The target was a maltotransferase domain-containing protein from an unclassified Streptomyces.

Target sequence: GTDRWGAEVTPDAEGLWTYTVEAWGDPVTTWRHHAQIKIPAGMDTELVLEEGARLYERAATEVPSEQRQVLLIAAEHLRDDTRPATARLAAALTPQVDAVLSRYPLRELVTASEPLPLLV

Starting antibody Fv, numbered sequentially along its heavy (H:) and light (L:) chains, with target residues left unprefixed: VH: QVQLQQSGAELMNPGASVKISCKSTGYIYFLFFMEWVKQRPGHGLEWMGEILPDSTETNHNEKFKGKAIFTADASSNTAYMELSSLTSEDSAVYYCARDYPLFLFRAHYWGQGTLVTVSA VL: DVLMTQTPLSLPVSLGDQASISCRSSQTLTRRNRRRHVEWYLQKPGQSPKLLIYKNSNKESGVPDRVSGSGSGTDFTLKISRVEAEDLGVYYCFQRNRDPFTFGGGTKLEIK

The two are predicted to dock like this:
């Protein structure tokens, strides 16, 4: 019940080591949560859908070229203003999109420590 | 090359139901909407609605809600439309089409059409 | 629903003539700050419809230069500068801007 975490690391050799502690977010999951609330409510619909399209394009840069199209197509659907907003959102939440994002998640570094020395 | 092959002509009694299939052959992305279009003799073309096969999300022309049900089976690359409570007004050629008016993927394919005839 | 009214219903021509087909929507098809989305299809006898023009004026791959689309507001036009035999058939306009998407009634381009 605190905001402290820990990890145990065991160096396997003597000498000077360096390490960092990193934390990162999952901006696509955050966006999906907000979109699934706002879009059905009709709140900020075009802004939310455009933000999602940009996130999916960013996520696509982390994906091998063969699977990259899955995310790029989802981004195009999010921008397709010829369809209802709910259909646009649903096209970004398909099982094929989920599978790609699960394997190649977009990570956004939230914090990183300075490299810290450790003498073993 | 993508081709859409529809099931064959159907002769039906009034009040019956019919299920029309649309099988995709060749290389396929199930991330695109499949459209359904009705053409009665002498009446031109009428958009019935669409399905996104991967998510099963549908969008109906309200006129056909309750008349047509769209489904899909991604494992067999096949989309379906079921028409219920058939009347003579349902006698028509029905097309499936995969229309990609997206900047990134501009492929446009139509099935050959399925003639449904409802006898008197 | 948006009604798409095509004129004429039948357009008899001689080969080499210019042809012009009109499509009028019952509502303005422009959304605020967005481009309009009207498509044109050609259906030759015994064939499925084929897309010619999308987003009002963009040509689909393989469509000859003599075929063009234009329009704004509620008025949209397809033009063929020199009609050839392969251009004969029924032309449909289609609005993909407001749900439900709707077709025009069709224009039959045929030889005099």
């Amino acid at each position: 019940g605190t905001d402290r975490w820990g990890a145990e690391v065991t160096p396997d050799a003597e000498g000077l080591w360096t390490y960092t502690v990193e934390a990162w977010g999952d901006p696509v999951t955050t966006w999906r949560h907000h979109a699934q609330i706002k879009i059905p409510a009709g709140m900020d619909t075009e802004l939310v859908l455009e933000e999602g399209a940009r996130l999916y394009e960013r996520a696509a840069t982390e994906v091998p070229s063969e699977q990259r199209q899955v995310l790029l197509i989802a981004a195009e659907h999010l921008r397709d203003d010829t369809r209802p907003a709910t259909a646009r959102l649903a096209a970004a939440l398909t099982p094929q999109v989920d599978a790609v994002l699960s394997r190649y998640p977009l990570r956004e570094l939230v914090t990183a420590s300075e490299p810290l020395p450790l003498l073993v | 090359q993508v081709q859409l092959q529809q099931s064959g002509a159907e002769l039906m009694n009034p009040g019956a139901s019919v299920k029309i299939s649309c099988k995709s052959t060749g290389y396929i992305y199930f991330l695109f909407f499949m459209e359904w279009v009705k053409q009665r003799p002498g009446h031109g073309l009428e958009w019935m609605g669409e399905i996104l096969p991967d998510s099963t999300e549908t969008n109906h022309n309200e006129k056909f809600k309750g008349k047509a049900i769209f489904t899909a089976d991604a494992s067999s690359n096949t989309a379906y439309m079921e028409l219920s409570s058939l009347t003579s007004e349902d006698s028509a050629v029905y097309y499936c089409a995969r229309d990609y008016p997206l900047f990134l993927f501009r492929a446009h394919y139509w099935g050959q059409g399925t003639l449904v005839t409802v006898s008197a | 629903d948006v009604l798409m009214t095509q004129t004429p219903l039948s357009l008899p021509v001689s080969l080499g003539d210019q042809a012009s087909i009109s499509c009028r929507s019952s509502q303005t098809l422009t959304r605020r700050n967005r481009r309009r989305h009207v498509e044109w299809y050609l259906q030759k006898p015994g064939q499925s419809p084929k897309l010619l023009i999308y987003k009002n004026s963009n040509k689909e791959s393989g469509v000859p230069d003599r075929v063009s689309g234009s329009g704004s507001g509620t008025d949209f036009t397809l033009k063929i500068s020199r009609v050839e035999a392969e251009d004969l058939g029924v032309y449909y306009c289609f609005q993909r801007n407001r749900d439900p998407f709707t077709f025009g009634g069709g224009t039959k381009l045929e030889i005099k």

All structures and binding outcomes described here were predicted in silico from a model of the interface, and none was measured.

The first candidate, H:L31Y + H:F33L + H:D54N, was expected to be a weaker binder than the starting design, which remained the parent sequence. In the parent, H:L31 lay against V70, I73 and Q96, H:F33 against H77 and R83, and H:D54 hydrogen-bonded to T94 and the Q96 backbone. The candidate could not be placed reliably on the target, so its own contacts were unknown.

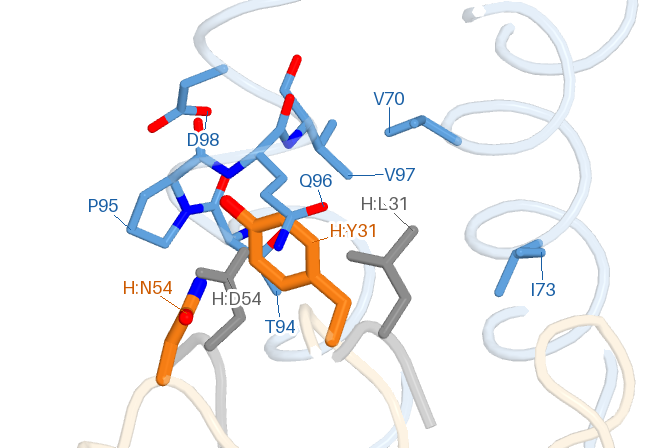
H:L31Y + H:D54N overlaid on the parent's pose, with old side chains in gray, new ones in orange, and target residues including V70, I73, T94 and Q96 in blue. Here and below, any dashes link polar atoms that lie close in one sampled model; the discussion ignores those that don't recur across predictions.

H:F30R + H:L31P + H:D54P + L:R96A was predicted to be deleterious and was discarded. Again, no dependable binding mode emerged. Proline restricts the backbone and lacks an amide hydrogen, so it may have distorted the loops carrying H:L31 and H:D54, outweighing any relief from removing the positive charge of L:R96 near R83.

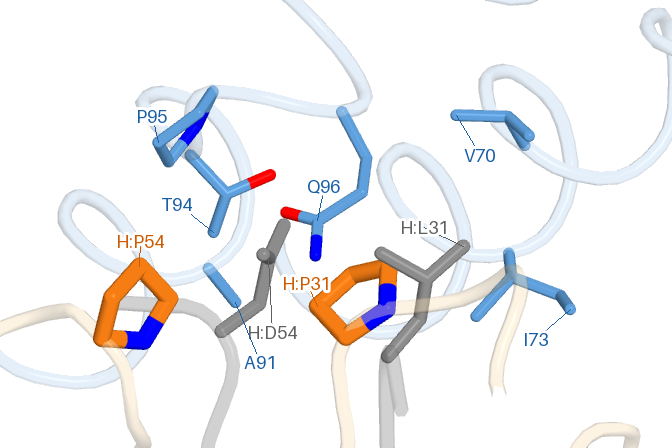
H:L31P + H:D54P, shown with target residues V70, I73, T94 and Q96.

With L:R31K + L:D99Q, affinity was expected to be greatly enhanced, and this candidate became the parent sequence. L:D99 had made no stable contact, whereas L:Q99 rested against R83; light-chain position 31 stayed unengaged. A neutral amide may have suited a site that also held the acidic D80 and D81. However, H:S55 and H:N59 lost their packing and L:R36 approached the similarly charged R83, so the contacts did not explain the size of the gain.

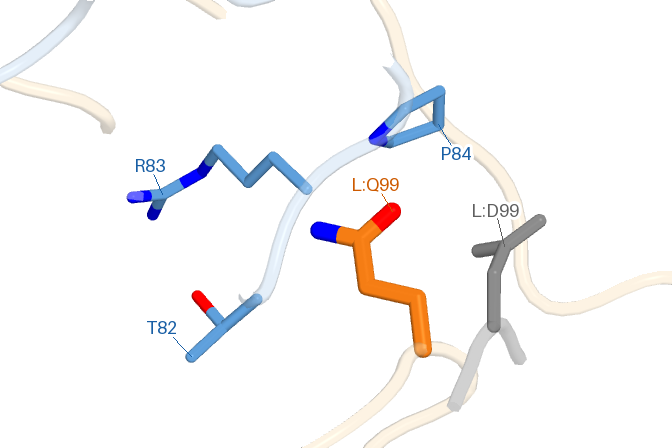
L:D99Q beside target residues T82, R83 and P84.

H:S55N + H:P101I + L:F101Y was predicted to be beneficial and was carried forward. Where H:S55 had only grazed T94, the longer asparagine packed against it and hydrogen-bonded to the backbone of A90 and L93. L:Y101 kept the ring contact with T82 and added a hydrogen bond, while heavy-chain position 101 had no persistent contact before or after. The added polar bonds plausibly helped, although L:R36 and L:R96 also ceased to crowd R83, and no edit was isolated.

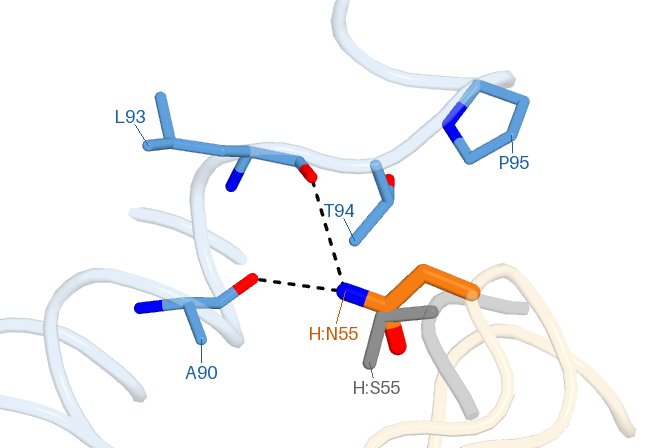
H:S55N with target residues A90, L93, T94 and P95.

The pair H:D99E + L:N97F was expected to reduce affinity and was not kept. Neither acid at heavy-chain position 99 engaged the target, and L:F97, like the asparagine, merely brushed D81 and T82. Elsewhere, L:K31 gained a salt bridge to D81 while H:E35 lost its own to R83, suggesting an indirect cost.

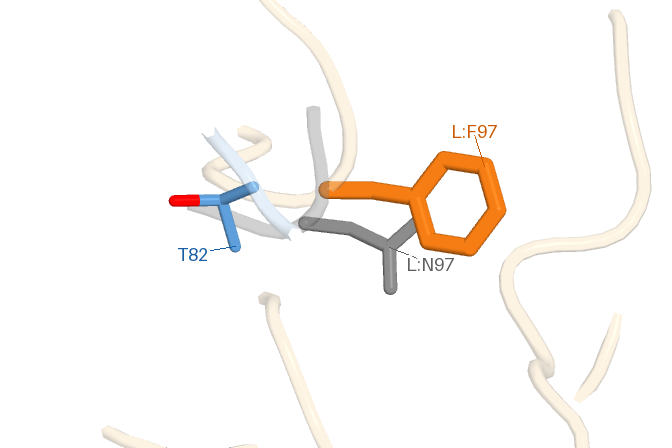
L:N97F next to target residue T82.

Candidate H:I28L + H:Y29S + H:E57T + H:F103K was expected to be a stronger binder and replaced the parent sequence. H:I28 had scarcely reached I73, but leucine settled onto both V70 and I73, a hydrophobic patch on a target helix. H:T57 preserved the contact with A90 without placing a charge beside it, and position 29 remained unengaged. H:K103 gave up the phenylalanine's packing on Q69, L72 and I73, which therefore seemed dispensable in this combination.

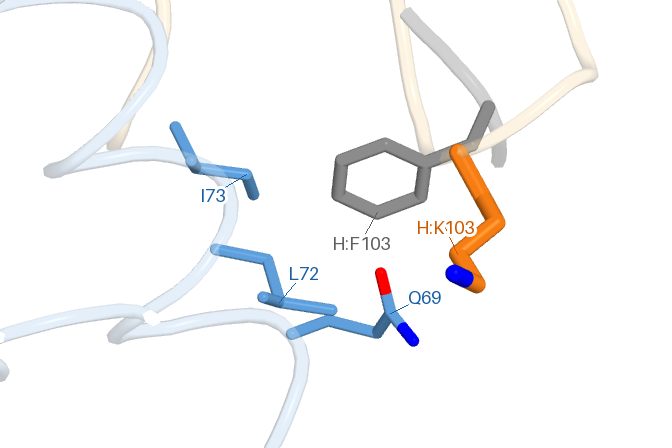
H:F103K alongside target residues Q69, L72 and I73.

H:F32M + H:K103Q was predicted to be neutral, leaving the parent sequence unchanged. Methionine covered I73 as phenylalanine had, suggesting that a nonpolar side chain could serve there without a ring. H:Q103 formed a hydrogen bond to Q69 through its backbone, with no evident net benefit.

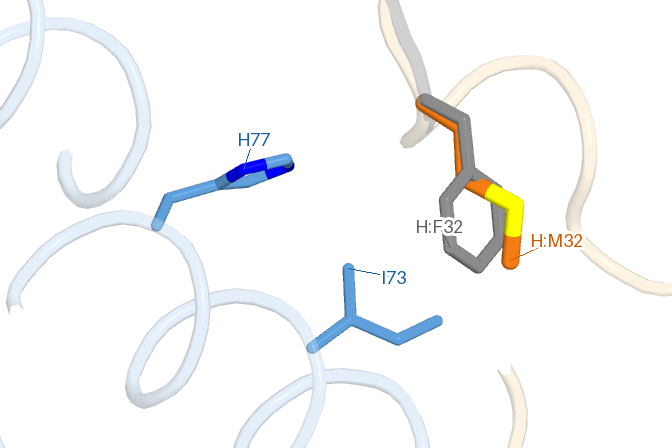
H:F32M with target residues I73 and H77.

For H:F33D + H:N55T + H:I101M, a large reduction in affinity was expected, and the edits were dropped. H:D33 formed a salt bridge to R83 but sacrificed the ring's packing across H77, R83 and A91. H:T55 lost the asparagine's hold on the A90 backbone and T94, and H:M101 remained unengaged. The binder shifted, breaking the links from H:E35 to R83 and from H:D54 to T94. Another acid at R83 apparently could not compensate for these losses.

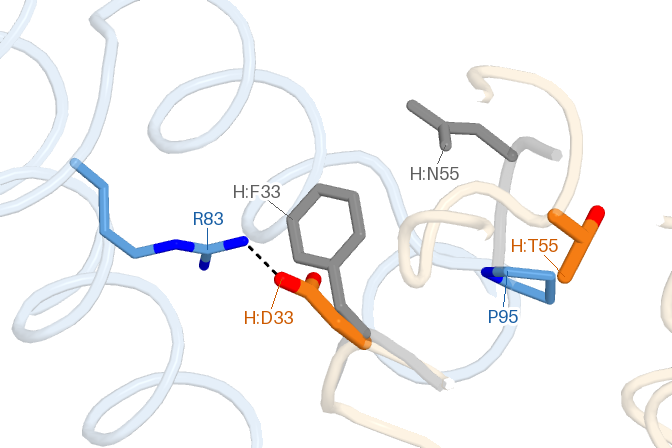
H:F33D + H:N55T with target residues R83 and P95, the parent superimposed on the candidate's pose.

H:L31I + L:Y101W was expected to leave affinity about the same and was not adopted. Isoleucine retained the packing on V70, I73 and Q96, though not the backbone hydrogen bond to H77. Tryptophan lost the hydrogen bond to T82 but extended its packing to R83, and H:D99 gained a salt bridge to R83 while nearing the acidic D80. These exchanges may have roughly cancelled.

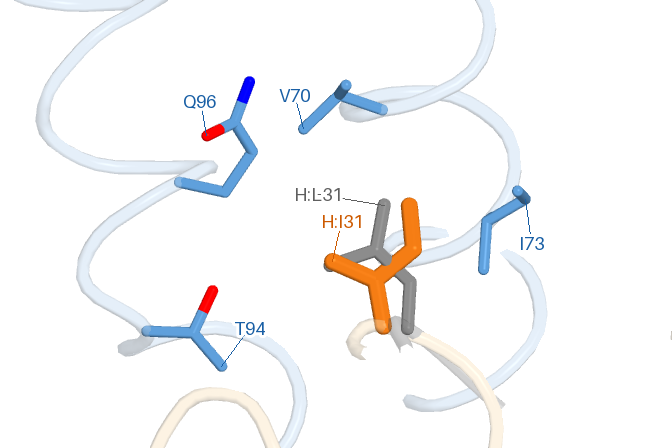
H:L31I among target residues V70, I73, T94 and Q96.

The combination H:F32S + H:L52P + H:L102F + L:R35G was expected to be a much weaker binder and was rejected. Both H:S32 and H:F102 lost their predecessors' packing on I73, and H:P52 met A90 where leucine had met A91; light-chain position 35 stayed peripheral. H:D54 no longer hydrogen-bonded to T94 or Q96, and H:E35 lost its salt bridge to R83. Reduced coverage of I73 and a proline-constrained loop were both plausible causes.

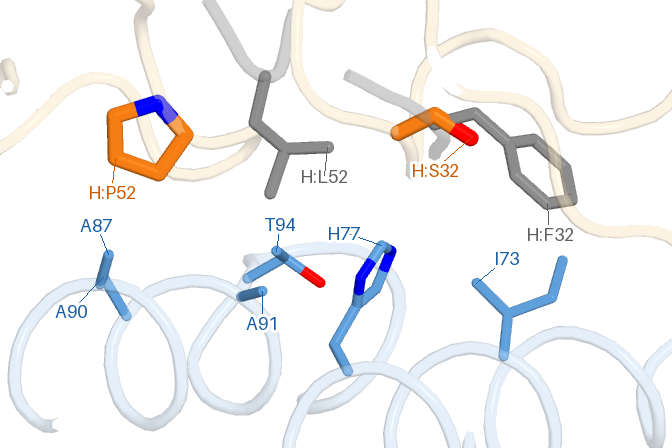
H:L52P + H:F32S with target residues I73, H77, A90 and A91.

H:D99E + L:N56A + L:R98Q was predicted to be neutral, so the parent sequence stood. Before and after, the first two positions had no lasting contact and the third only skimmed T82. The salt bridge from H:E35 to R83 was lost, perhaps offset by new hydrogen bonds from L:K31 and L:H37 to D81.

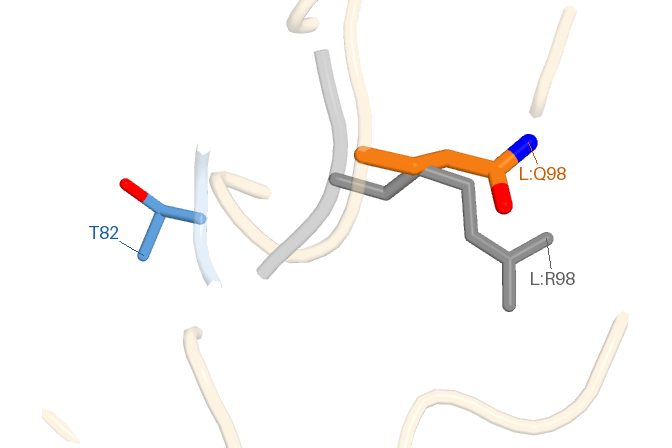
L:R98Q near target residue T82.

H:Y27R + H:F33L was predicted to be strongly deleterious and was set aside. H:R27 replaced a hydrogen bond to the E66 backbone with a salt bridge to its side chain. H:L33 still met R83 but no longer H77 or A91, the binder moved, and H:D54 lost its hydrogen bonds to T94 and Q96. Every replacement of H:F33 had accompanied weaker predicted binding, suggesting that its broad ring helped seat the binder, although it was never edited alone.

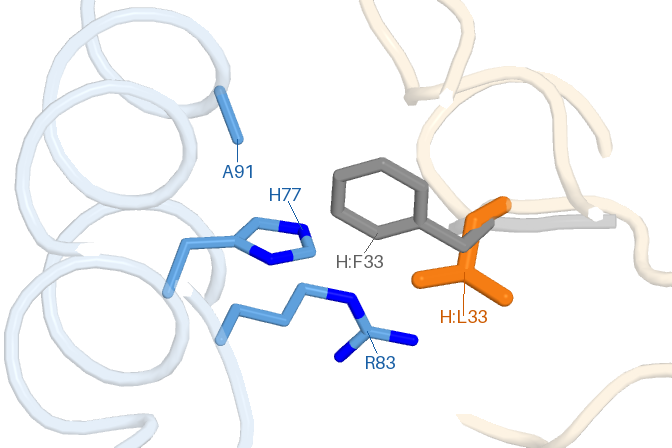
H:F33L with target residues H77, R83 and A91.

With H:L31S + L:R35T, reduced affinity was expected, and the parent sequence was retained. Serine kept the backbone hydrogen bond to H77 but lost the packing on V70, I73 and Q96, while L:T35 lost only a glancing contact with D81. The pose changed, again at the expense of the H:D54 hydrogen bonds. Together with the tolerated isoleucine, this implied that aliphatic packing at heavy-chain position 31 mattered more than its backbone bond.

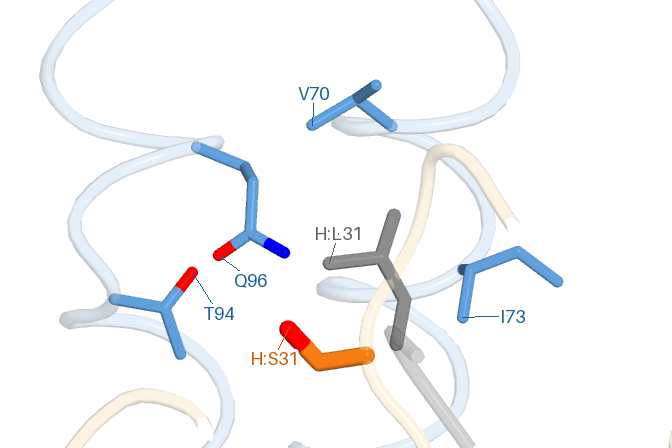
H:L31S beside target residues V70, I73, T94 and Q96.

H:D99E + L:T30L + L:R96Y was expected to enhance affinity and became the parent sequence. Unlike the shorter aspartate in the parent, H:E99 hydrogen-bonded to H77 and formed a salt bridge to R83, despite lying near the acidic D80. Light-chain position 30 stayed unengaged, and position 96 remained at the margin of T82. Since H:D99E had failed to engage in two earlier candidates, its effect probably depended on context; removing L:R96 may have freed the glutamate to pair with the target's arginine.

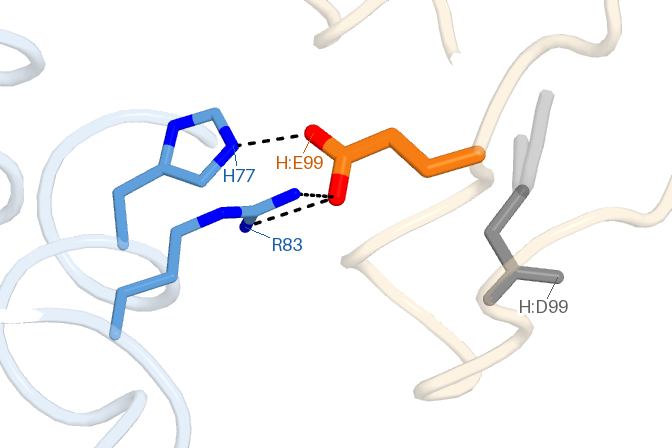
H:D99E with target residues H77 and R83.

Candidate H:L28Y + H:T57S was expected to be a weaker binder and was not retained. Tyrosine exchanged the leucine's packing, by then on Q69 and V70, for a hydrogen bond to the E66 backbone, which H:Y27 in turn lost. Serine, lacking threonine's methyl group, no longer covered A87 and A90, and H:E99 lost its bond to H77. Both edited sites appeared to favor modest nonpolar bulk.

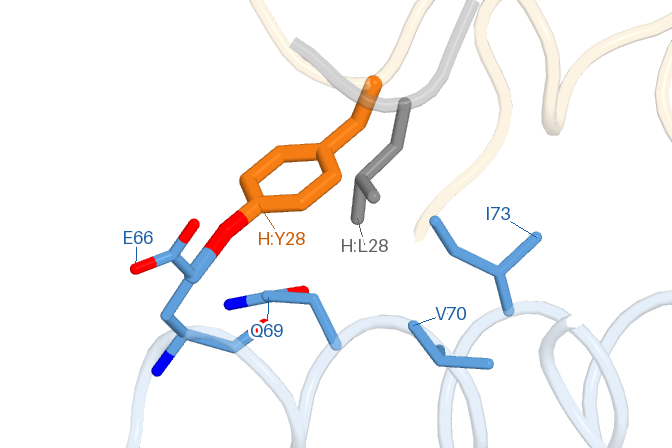
H:L28Y alongside target residues E66, Q69, V70 and I73.

H:E50D + L:N33Y was predicted to be deleterious and was discarded. Aspartate preserved the salt bridge to R83 but not the glutamate's packing against it, and neither residue at light-chain position 33 made stable contact. Hydrogen bonds from H:R106 to T82 and from L:K31 to the D81 backbone also disappeared. Length, as well as charge, may thus have mattered at heavy-chain position 50.

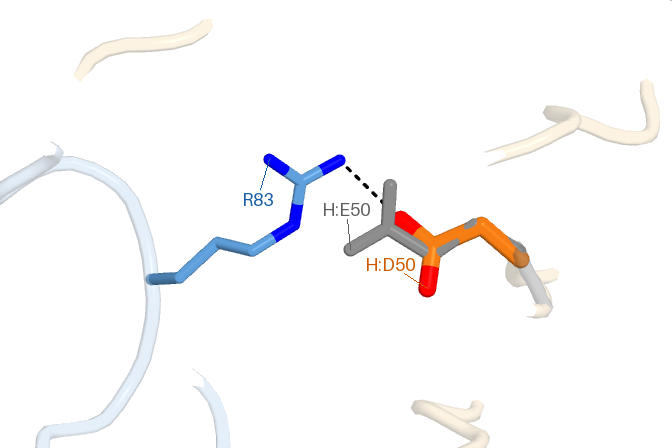
H:E50D next to target residue R83.

H:L52Y + H:N55A + H:I101F was expected to reduce affinity and was not carried forward. H:Y52 reached T94 as well as A91, but alanine lost the asparagine's packing on T94 and its bond to the A90 backbone. H:I101 had by then come to lie across I73, E76, H77 and D80, and phenylalanine kept all but D80. H:L28 also lost its packing and H:D54 its bond to T94, losses that apparently outweighed gains such as a salt bridge from H:R106 to E76.

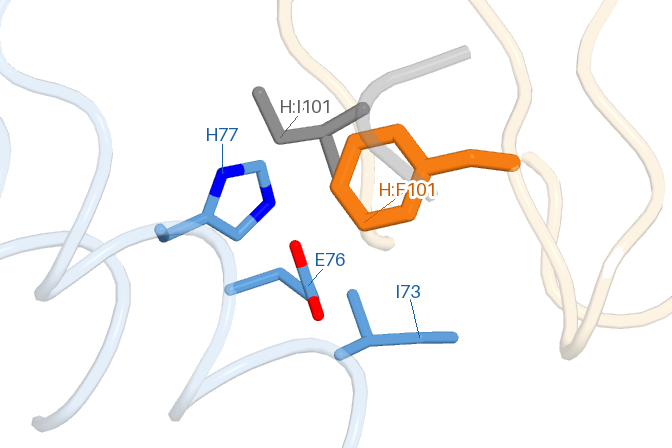
H:I101F with target residues I73, E76 and H77, the parent superimposed on the candidate's pose.

The best design overall carried H:I28L + H:Y29S + H:S55N + H:E57T + H:D99E + H:P101I + H:F103K and L:T30L + L:R31K + L:R96Y + L:D99Q + L:F101Y. Its interface was modelled with confidence, and it was expected to be a much stronger binder than the starting design.

Final sequence: VH: QVQLQQSGAELMNPGASVKISCKSTGYLSFLFFMEWVKQRPGHGLEWMGEILPDNTTTNHNEKFKGKAIFTADASSNTAYMELSSLTSEDSAVYYCAREYILKLFRAHYWGQGTLVTVSA VL: DVLMTQTPLSLPVSLGDQASISCRSSQTLLKRNRRRHVEWYLQKPGQSPKLLIYKNSNKESGVPDRVSGSGSGTDFTLKISRVEAEDLGVYYCFQYNRQPYTFGGGTKLEIK

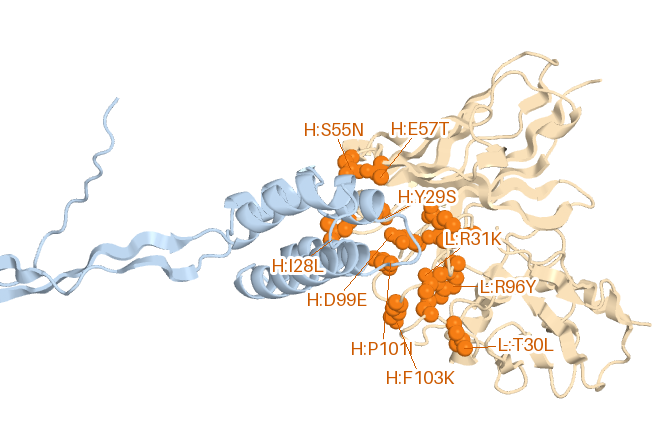
The whole final complex, with the target in pale blue, the binder in pale orange, and side chains that differ from the start as orange spheres.

Taken together, the predictions favored a binder that engaged three neighboring surfaces, chiefly through its heavy chain. The helical face around V70 and I73 called for nonpolar side chains: H:L28, leucine or isoleucine at H:31, phenylalanine or methionine at H:32, and H:I101 and H:L102. Around H77 and R83, the preferred arrangement was the aromatic H:F33 with glutamates at H:35, H:50 and H:99, flanked by hydrogen bonds from L:K31 to D81 and from L:Y101 and H:R106 to T82. The stretch from A87 to Q96 was best served by H:L52 and H:T57 against its alanines, with H:D54 and H:N55 bonding to T94 and the exposed backbone. On the light chain, L:K31 and L:Q99 together brought the largest predicted gain, for reasons the contacts left unclear.

Because edits were always combined, these preferences remained inferences. The predictions disfavored candidates that replaced H:F33, put serine at H:31, H:32 or H:57, introduced proline into the first two heavy-chain loops, or dislodged H:D54 from T94. Extra salt bridges did not rescue predicted affinity when the packing of H:F33 was lost.